The target was Immunity protein 53 of a Streptomyces polymorphic toxin system: METWDPGYQRRTIGLEEAWDAYRRLPLHVSASFSWNDCEEETLIVGVEPEFSTVTMGRERSFWNLRVSEDEEKVPIRMGPDDYMWPRGCILPRDMGLELLQKVDDFDSLFDEYSWAEG

The starting design was a 94-residue minibinder: RRLELAMGRRAPRRRSRSRRRREVREVLARSRVTDAEVDEIVDVPADRFVELVVRLGLDERLMRDLMFALGGLASAYPPIEGRWQKLLEERRRQ

Predicted complex (target, then binder):
Amino acid sequence: METWDPGYQRRTIGLEEAWDAYRRLPLHVSASFSWNDCEEETLIVGVEPEFSTVTMGRERSFWNLRVSEDEEKVPIRMGPDDYMWPRGCILPRDMGLELLQKVDDFDSLFDEYSWAEG
Amino acid sequence: RRLELAMGRRAPRRRSRSRRRREVREVLARSRVTDAEVDEIVDVPADRFVELVVRLGLDERLMRDLMFALGGLASAYPPIEGRWQKLLEERRRQ
Repeated sequence: METWDPGYQRRTIGLEEAWDAYRRLPLHVSASFSWNDCEEETLIVGVEPEFSTVTMGRERSFWNLRVSEDEEKVPIRMGPDDYMWPRGCILPRDMGLELLQKVDDFDSLFDEYSWAEG
Repeated sequence: RRLELAMGRRAPRRRSRSRRRREVREVLARSRVTDAEVDEIVDVPADRFVELVVRLGLDERLMRDLMFALGGLASAYPPIEGRWQKLLEERRRQ
């Protein structure tokens, strides 16, 4: 079924291919990276020209990657709409590449980085 | 094991409808939804999900639990959260 997020299909990639896949993500579309034997943890990225967002789905919640304690919500544009987002969770465009190098262990990613429950 | 990439979509693994229904019923065990409403949730298109959650009077925690139970809406979390914020703001004005 098509939604507001059309077209791109699920595909299996090697871990080393994930960097190329990240760099080729279409703008204005969120994408997820998950291990095929795990239904409960996923790394979700949104990549825009000047920034990105990274969210981890785990333990039935969403956790936004935070690079500062700034909780002031500011508008960001992702796709056709503006969202109010904590300034500390607006990331450099390529931040997700760093996390993809460590996606083998979601517990380590959760422990090594700062996350804010969304 | 293998890494899966999915864009703007559900979790990498599709769940059966019967599994999704069971998990939706578990999430809503303390809610006053009917079996017909459970089926409506199980079958809802992603782009109508937030409007359905608001119509049924479900809170944000239940919305998030349903996203996981339906097995594919997690990757749409930023747009879903933005739409949730907009619908709440619209209702506050009314």

The site had two parts. The binder's N-terminal strand paired with the target's backbone along Arg11 to Ile13 and Ser32 to Ser34, while its fourth and fifth helices lay against a surface that included the target's Trp4, Thr55, Arg60 and Phe62. All structures and binding changes described here were predicted by a model, not measured. Each trial was built on and compared with the best design so far, called the reference.

The first trial, Pro78→Ala, replaced a fifth-helix proline that grazed the target's Ile44, Met78 and Tyr83. Predicted affinity decreased. The variant could not be placed on the target with confidence, so the reason was uncertain, though the rigid ring may have helped to shape the start of the helix.

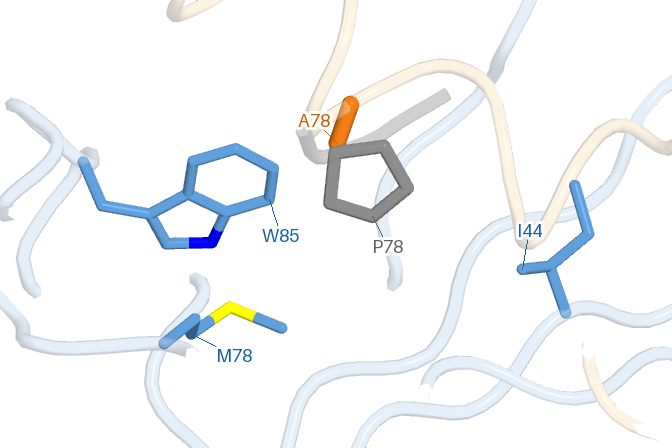
Pro78→Ala, laid onto the reference pose, with the old side chain in gray, the new one in orange and the target's Ile44, Met78 and Trp85 in blue. These views use one predicted model apiece and draw its polar contacts as dashes; the discussion ignores those that don't recur across predictions.

Ser75→Asn altered a loop residue whose backbone hydrogen-bonded to the target's Ser30. Computed binding was essentially unchanged, and serine stayed. Asparagine lay against the target's Ser32 and bonded to it instead, apparently trading one polar contact for another of similar worth.

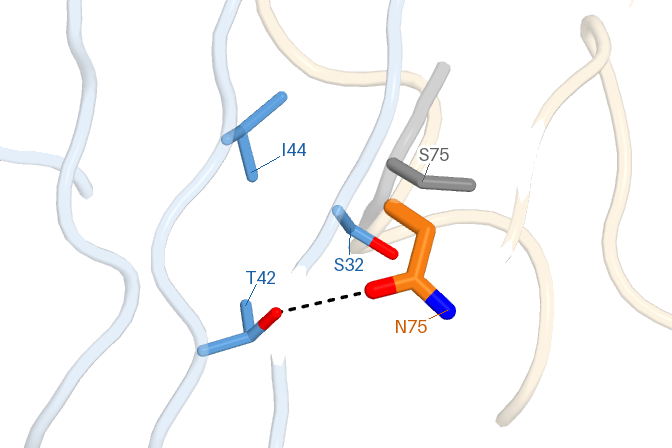
Ser75→Asn with the target's Ser32, Thr42 and Ile44.

Glu81→Met + Gly82→Ala changed neighbours in the fifth helix, where the glutamate had no lasting target contact and the glycine only brushed the target's Tyr83. The variant was a far better predicted binder and became the reference. Both new side chains packed against Tyr83, and the alanine also met the target's Asp81. Nonpolar cover for the aromatic ring, less negative charge near the aspartate and a steadier helix could all have contributed, but the trial did not separate the two substitutions.

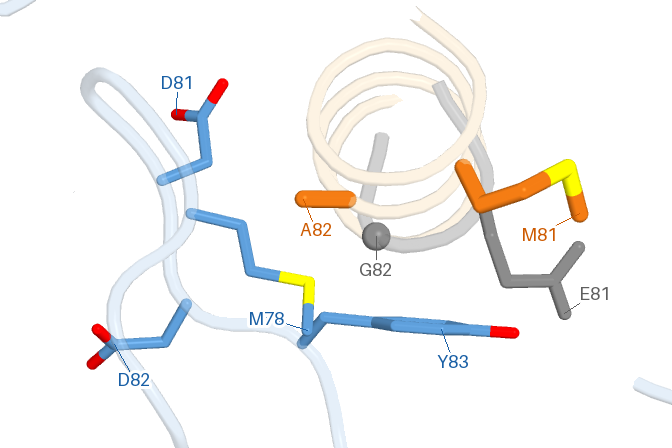
Glu81→Met + Gly82→Ala beside the target's Met78, Asp81, Asp82 and Tyr83.

In the fourth helix, Arg64→Ile replaced a residue that hydrogen-bonded to the backbone of the target's Gly118. Predicted affinity increased, and the substitution was carried forward. Isoleucine rested on the target's Phe62, suggesting that covering this ring was worth more than a bond to the probably mobile end of the chain.

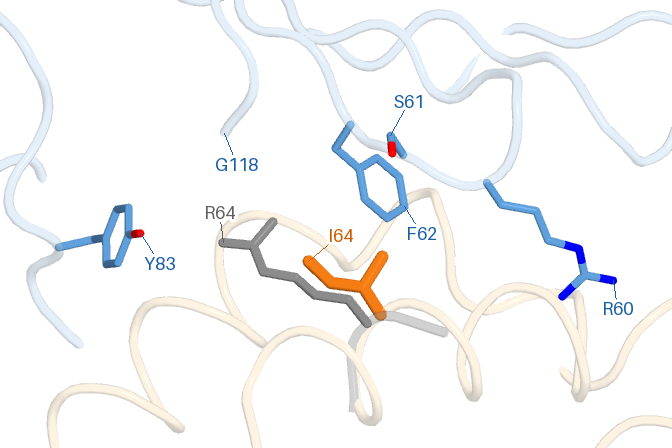
Arg64→Ile with the target's Arg60, Ser61, Phe62 and Gly118.

Ile80→Leu exchanged isomers at a fifth-helix position without a persistent target contact. The variant ranked about the same and was not kept. Leucine found no partner on the target either, consistent with a conservative change outside the interface.

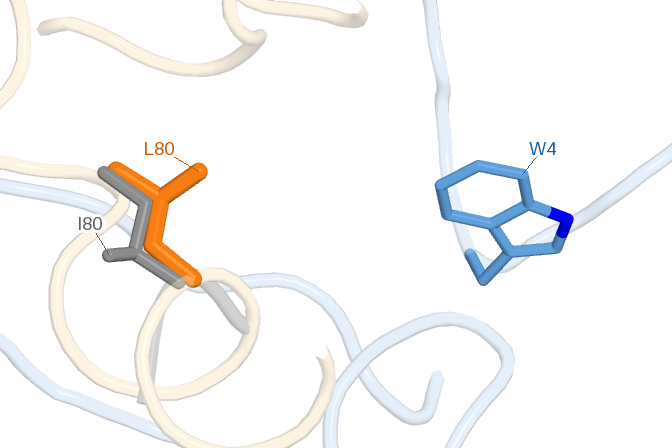
Ile80→Leu with the target's Trp4.

Leu3→His changed a strand residue that packed against the target's Phe33, Ser34 and Trp35 and shared a backbone hydrogen bond with its Ile13. Computed binding went down sharply. The pose shifted: histidine paired with the backbone of the target's Ser30 and Ser32, and the binder's Arg1 lost its original contacts. The polar ring probably could not anchor the strand in leucine's hydrophobic seat.

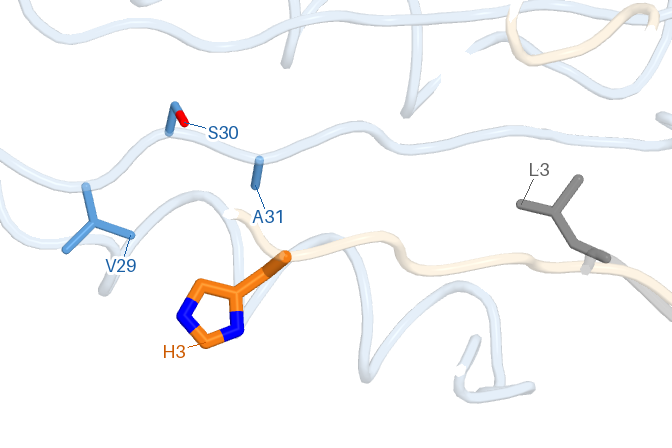
Leu3→His, with the reference laid onto the new pose, beside the target's Val29, Ser30 and Ala31.

Gly8→Tyr put a ring in the loop just after the strand, where glycine lightly touched the target's Gly7, Tyr8 and Ser30. The result was a poorer predicted binder. The new residue made a backbone hydrogen bond with Ser30, while contacts of the binder's Arg1 and Glu4 changed. The loop may have needed glycine's small size or backbone freedom.

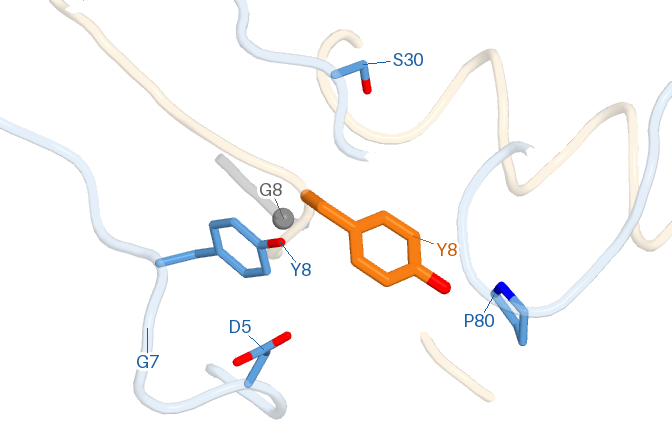
Gly8→Tyr among the target's Asp5, Gly7, Tyr8 and Ser30.

Arg15→His replaced a loop arginine that formed a salt bridge with the target's Glu39. Predicted affinity held roughly level, and the reference stood. Histidine touched Glu39 without the ion pair, which implied that the bridge had added little, as is common for those open to water.

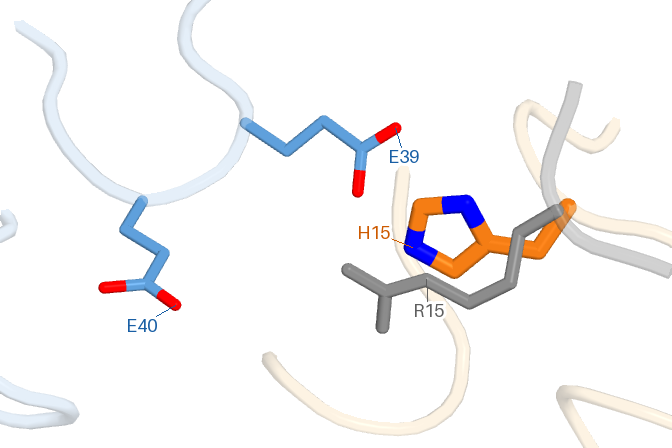
Arg15→His with the target's Glu39 and Glu40.

Leu3→Ile moved the branch point of the strand side chain that sat against the target's Phe33, Ser34 and Trp35. The variant ranked worse. As with histidine, the pose shifted and the residue paired with the target's Ser30 and Ser32, this time also leaning on its Val29. Hydrophobicity alone seemed insufficient to hold the strand in place without leucine's shape.

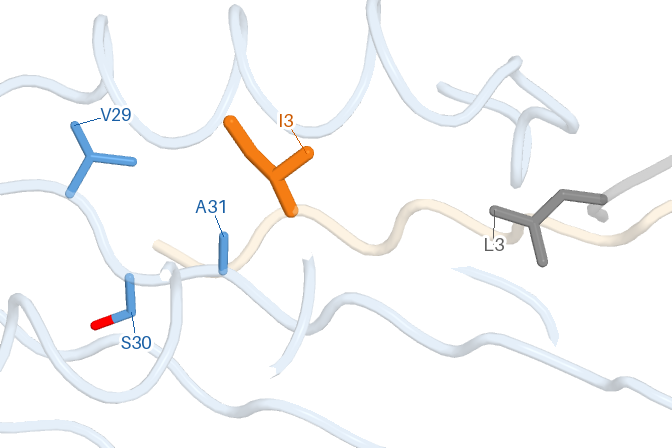
Leu3→Ile, with the reference laid onto the new pose, beside the target's Val29, Ser30 and Ala31.

Gly8→Leu placed an aliphatic side chain where the loop had skimmed the target's Gly7, Tyr8 and Ser30. Computed binding went down. Leucine packed against the target's Tyr8, and the binder's Met7 reached the target's Leu25 and Pro26, but these contacts apparently did not repay the loss of glycine's flexibility.

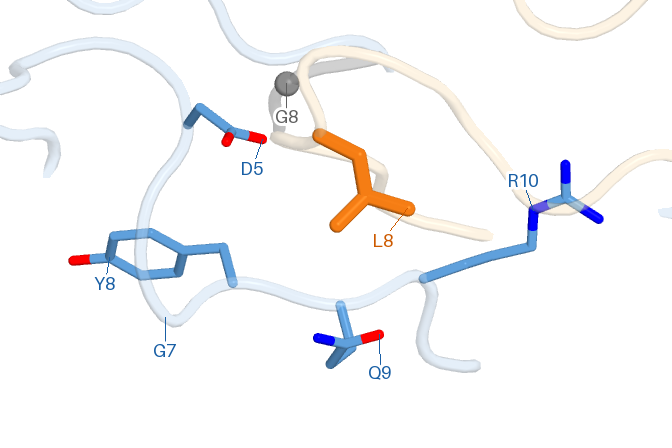
Gly8→Leu near the target's Asp5, Gly7, Tyr8 and Gln9.

Met81→Phe made an aromatic residue of the fifth-helix methionine lying on the target's Tyr83. Predicted affinity decreased greatly. Phenylalanine still met Tyr83, but the binder's Ala82 lost contact with the target's Asp81, and the salt bridge from binder Arg61 to target Glu117 disappeared. A rigid ring may have unsettled the helix where a flexible chain could adapt.

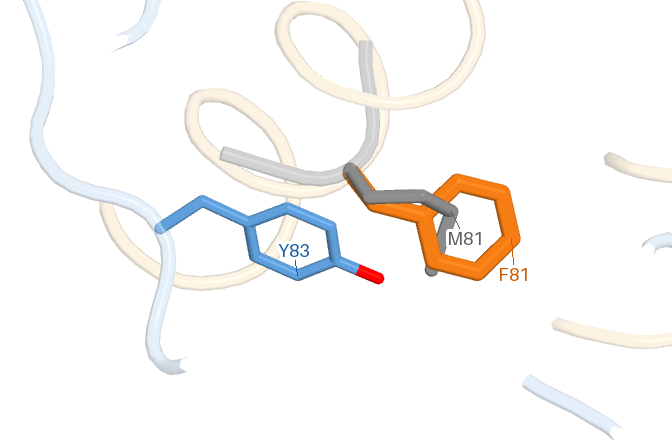
Met81→Phe with the target's Tyr83.

Phe68→Gln put an amide in place of a fourth-helix ring that covered the target's Arg60, Ser61 and Phe62. This variant ranked far worse. Glutamine still reached Arg60 and Phe62 and hydrogen-bonded to the Ser61 backbone, but that bond was probably poor compensation for a broad aromatic surface.

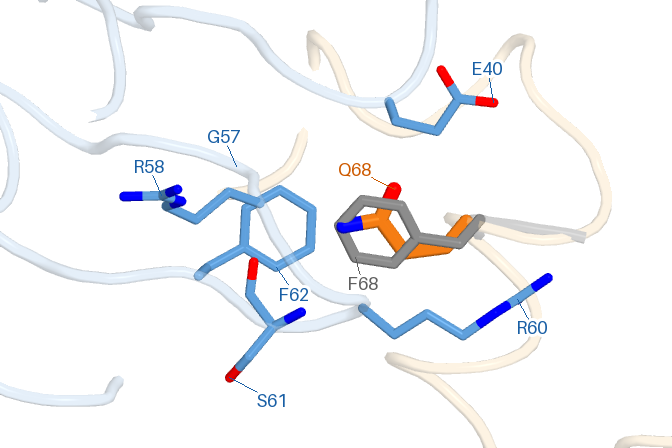
Phe68→Gln among the target's Glu40, Arg60, Ser61 and Phe62.

Ala82→Arg brought length and charge to the fifth-helix position tucked against the target's Asp81 and Tyr83. The substitution was expected to hurt binding severely. Arginine kept the Tyr83 contact and bonded to the backbone of the target's Met78, yet formed no salt bridge with Asp81. The binder's Pro78 came away from Met78, hinting that the helix ran too close to the target for so much bulk.

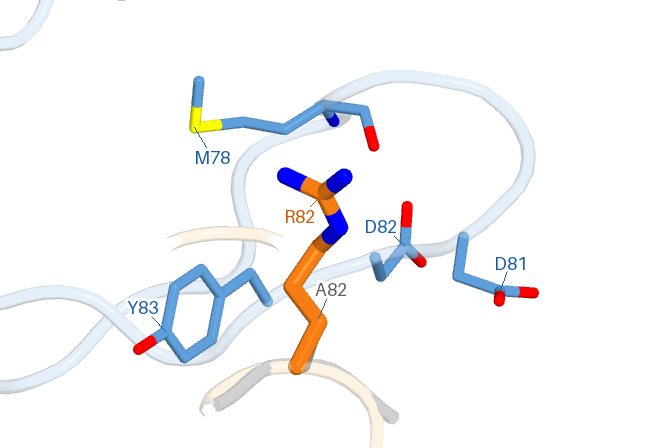
Ala82→Arg beside the target's Met78, Asp81, Asp82 and Tyr83.

Gly8→Lys introduced a positive charge at the loop glycine bordering the target's Gly7, Tyr8 and Ser30. The variant was a poorer predicted binder. The pose shifted and the strand changed backbone partners, leaving lysine in only glancing contact with the target's Thr12, Ile13 and Trp35. Aromatic, aliphatic and charged replacements had now all ranked lower, which pointed to a need for glycine itself.

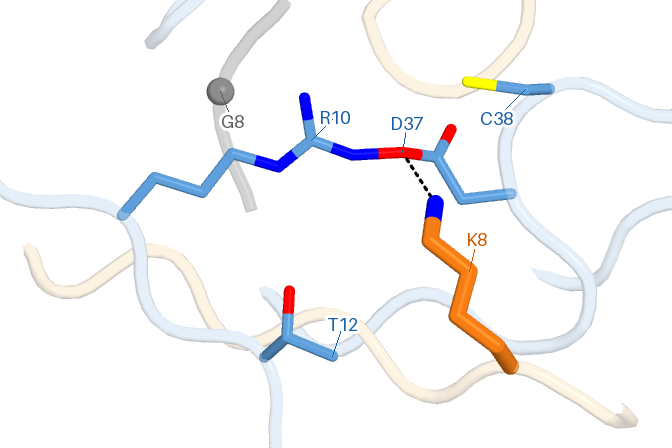
Gly8→Lys, with the reference laid onto the new pose, near the target's Arg10, Thr12, Asp37 and Cys38.

Ala74→Val enlarged a residue in the loop between the fourth and fifth helices that touched the target's Thr42 and Phe62. Computed binding went up, and this variant became the reference. Valine lay against the target's Phe62 and Glu39, while the binder's Phe68 gained contact with the target's Glu40. The added methyl groups plausibly filled out the packing around Phe62.

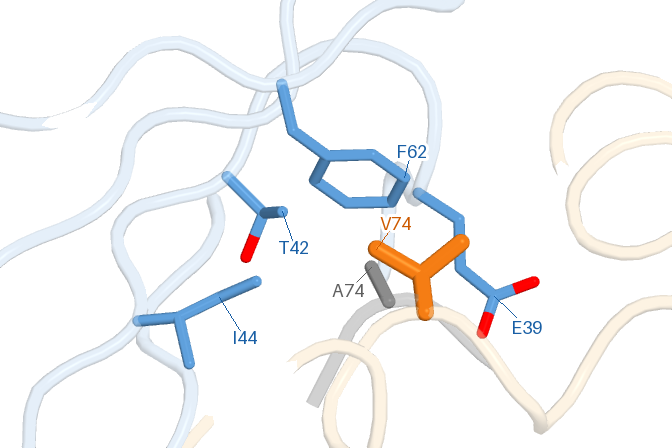
Ala74→Val with the target's Glu39, Thr42, Ile44 and Phe62.

Leu3→Ala + Ala46→Ile shortened the strand leucine, then in contact with the target's Ile13, Leu15, Phe33, Ser34 and Trp35, and enlarged a loop alanine that had no stable partner on the target. Predicted affinity decreased. The isoleucine reached the target's Trp4, but the new alanine made only faint contact, and the binder's Arg2 lost its hydrogen bonds to the target's Asn36. Earlier trials made the missing leucine the likelier cause, although neither substitution was tested alone.

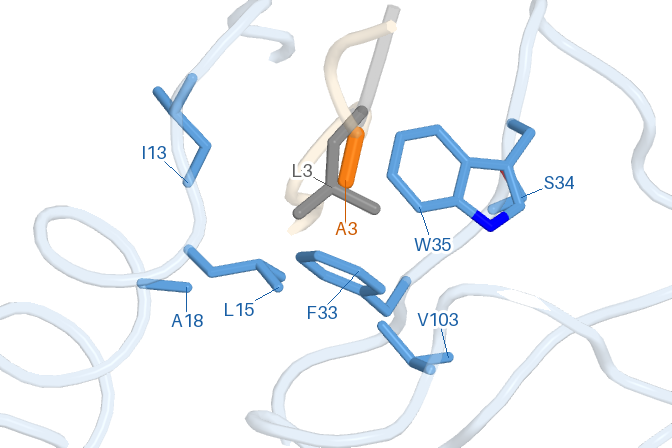
Leu3→Ala among the target's Ile13, Leu15, Phe33 and Trp35.

Pro12→Trp + Pro78→Leu replaced a loop proline with no steady hold on the target and the fifth-helix proline that sat against the target's Ser30, Ile44 and Met78. The pair was expected to hurt binding. Tryptophan met the target's Tyr8, while leucine exchanged Ile44 for the target's Tyr83 and Trp85, and the binder's Phe68, Ala82 and Gln85 each lost some packing. A preference for proline at position 78 would fit the first trial, but either substitution could have been responsible.

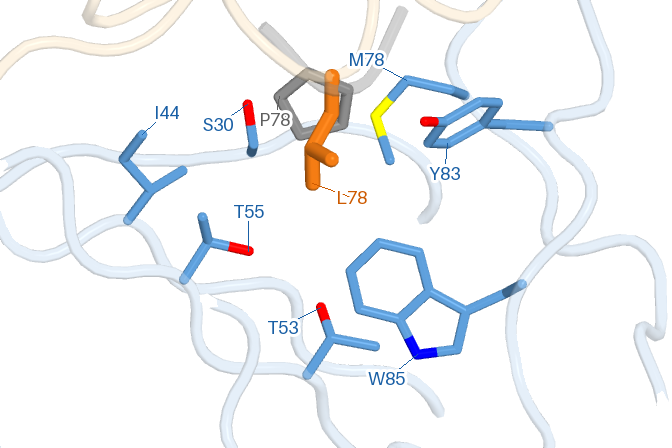
Pro78→Leu with the target's Ser30, Ile44, Met78, Tyr83 and Trp85.

The best design, a far better predicted binder than the start, carried Arg64→Ile + Ala74→Val + Glu81→Met + Gly82→Ala: RRLELAMGRRAPRRRSRSRRRREVREVLARSRVTDAEVDEIVDVPADRFVELVVRLGLDERLMIDLMFALGGLVSAYPPIMARWQKLLEERRRQ

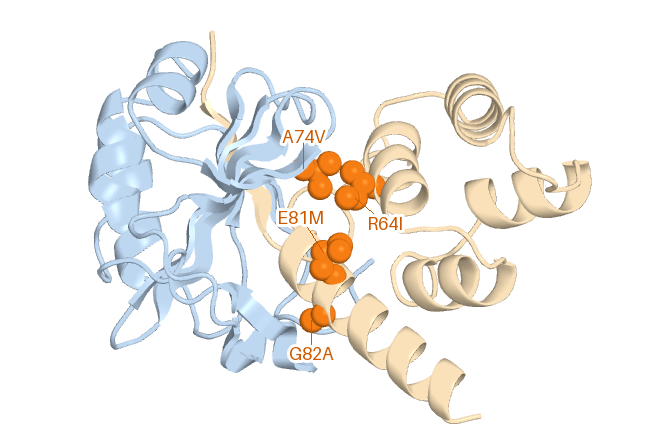
The whole final complex, with the target in pale blue, the binder in pale orange and the side chains that differ from the start as orange spheres.

The predictions favored a binder that combined a paired strand with closely fitted nonpolar packing, an interface that was modelled with confidence in the final design. The strand did best with leucine at position 3, seated among the target's Ile13, Leu15, Phe33 and Trp35, and with glycine just beyond it at position 8. Around the target's Phe62, the preferred binder residues were isoleucine at 64, aromatic phenylalanine at 68 and valine at 74. Along the target's Met78 and Tyr83, they were proline at 78, flexible methionine at 81 and small alanine at 82.

Binder positions 15, 75 and 80 each tolerated the substitution tried there. The changes to avoid, by these predictions, were reshaping the binder's Leu3, giving Gly8 a large side chain, removing the ring of Pro78, making Phe68 polar and adding bulk at 81 or 82, even where the new residue offered an extra contact or hydrogen bond.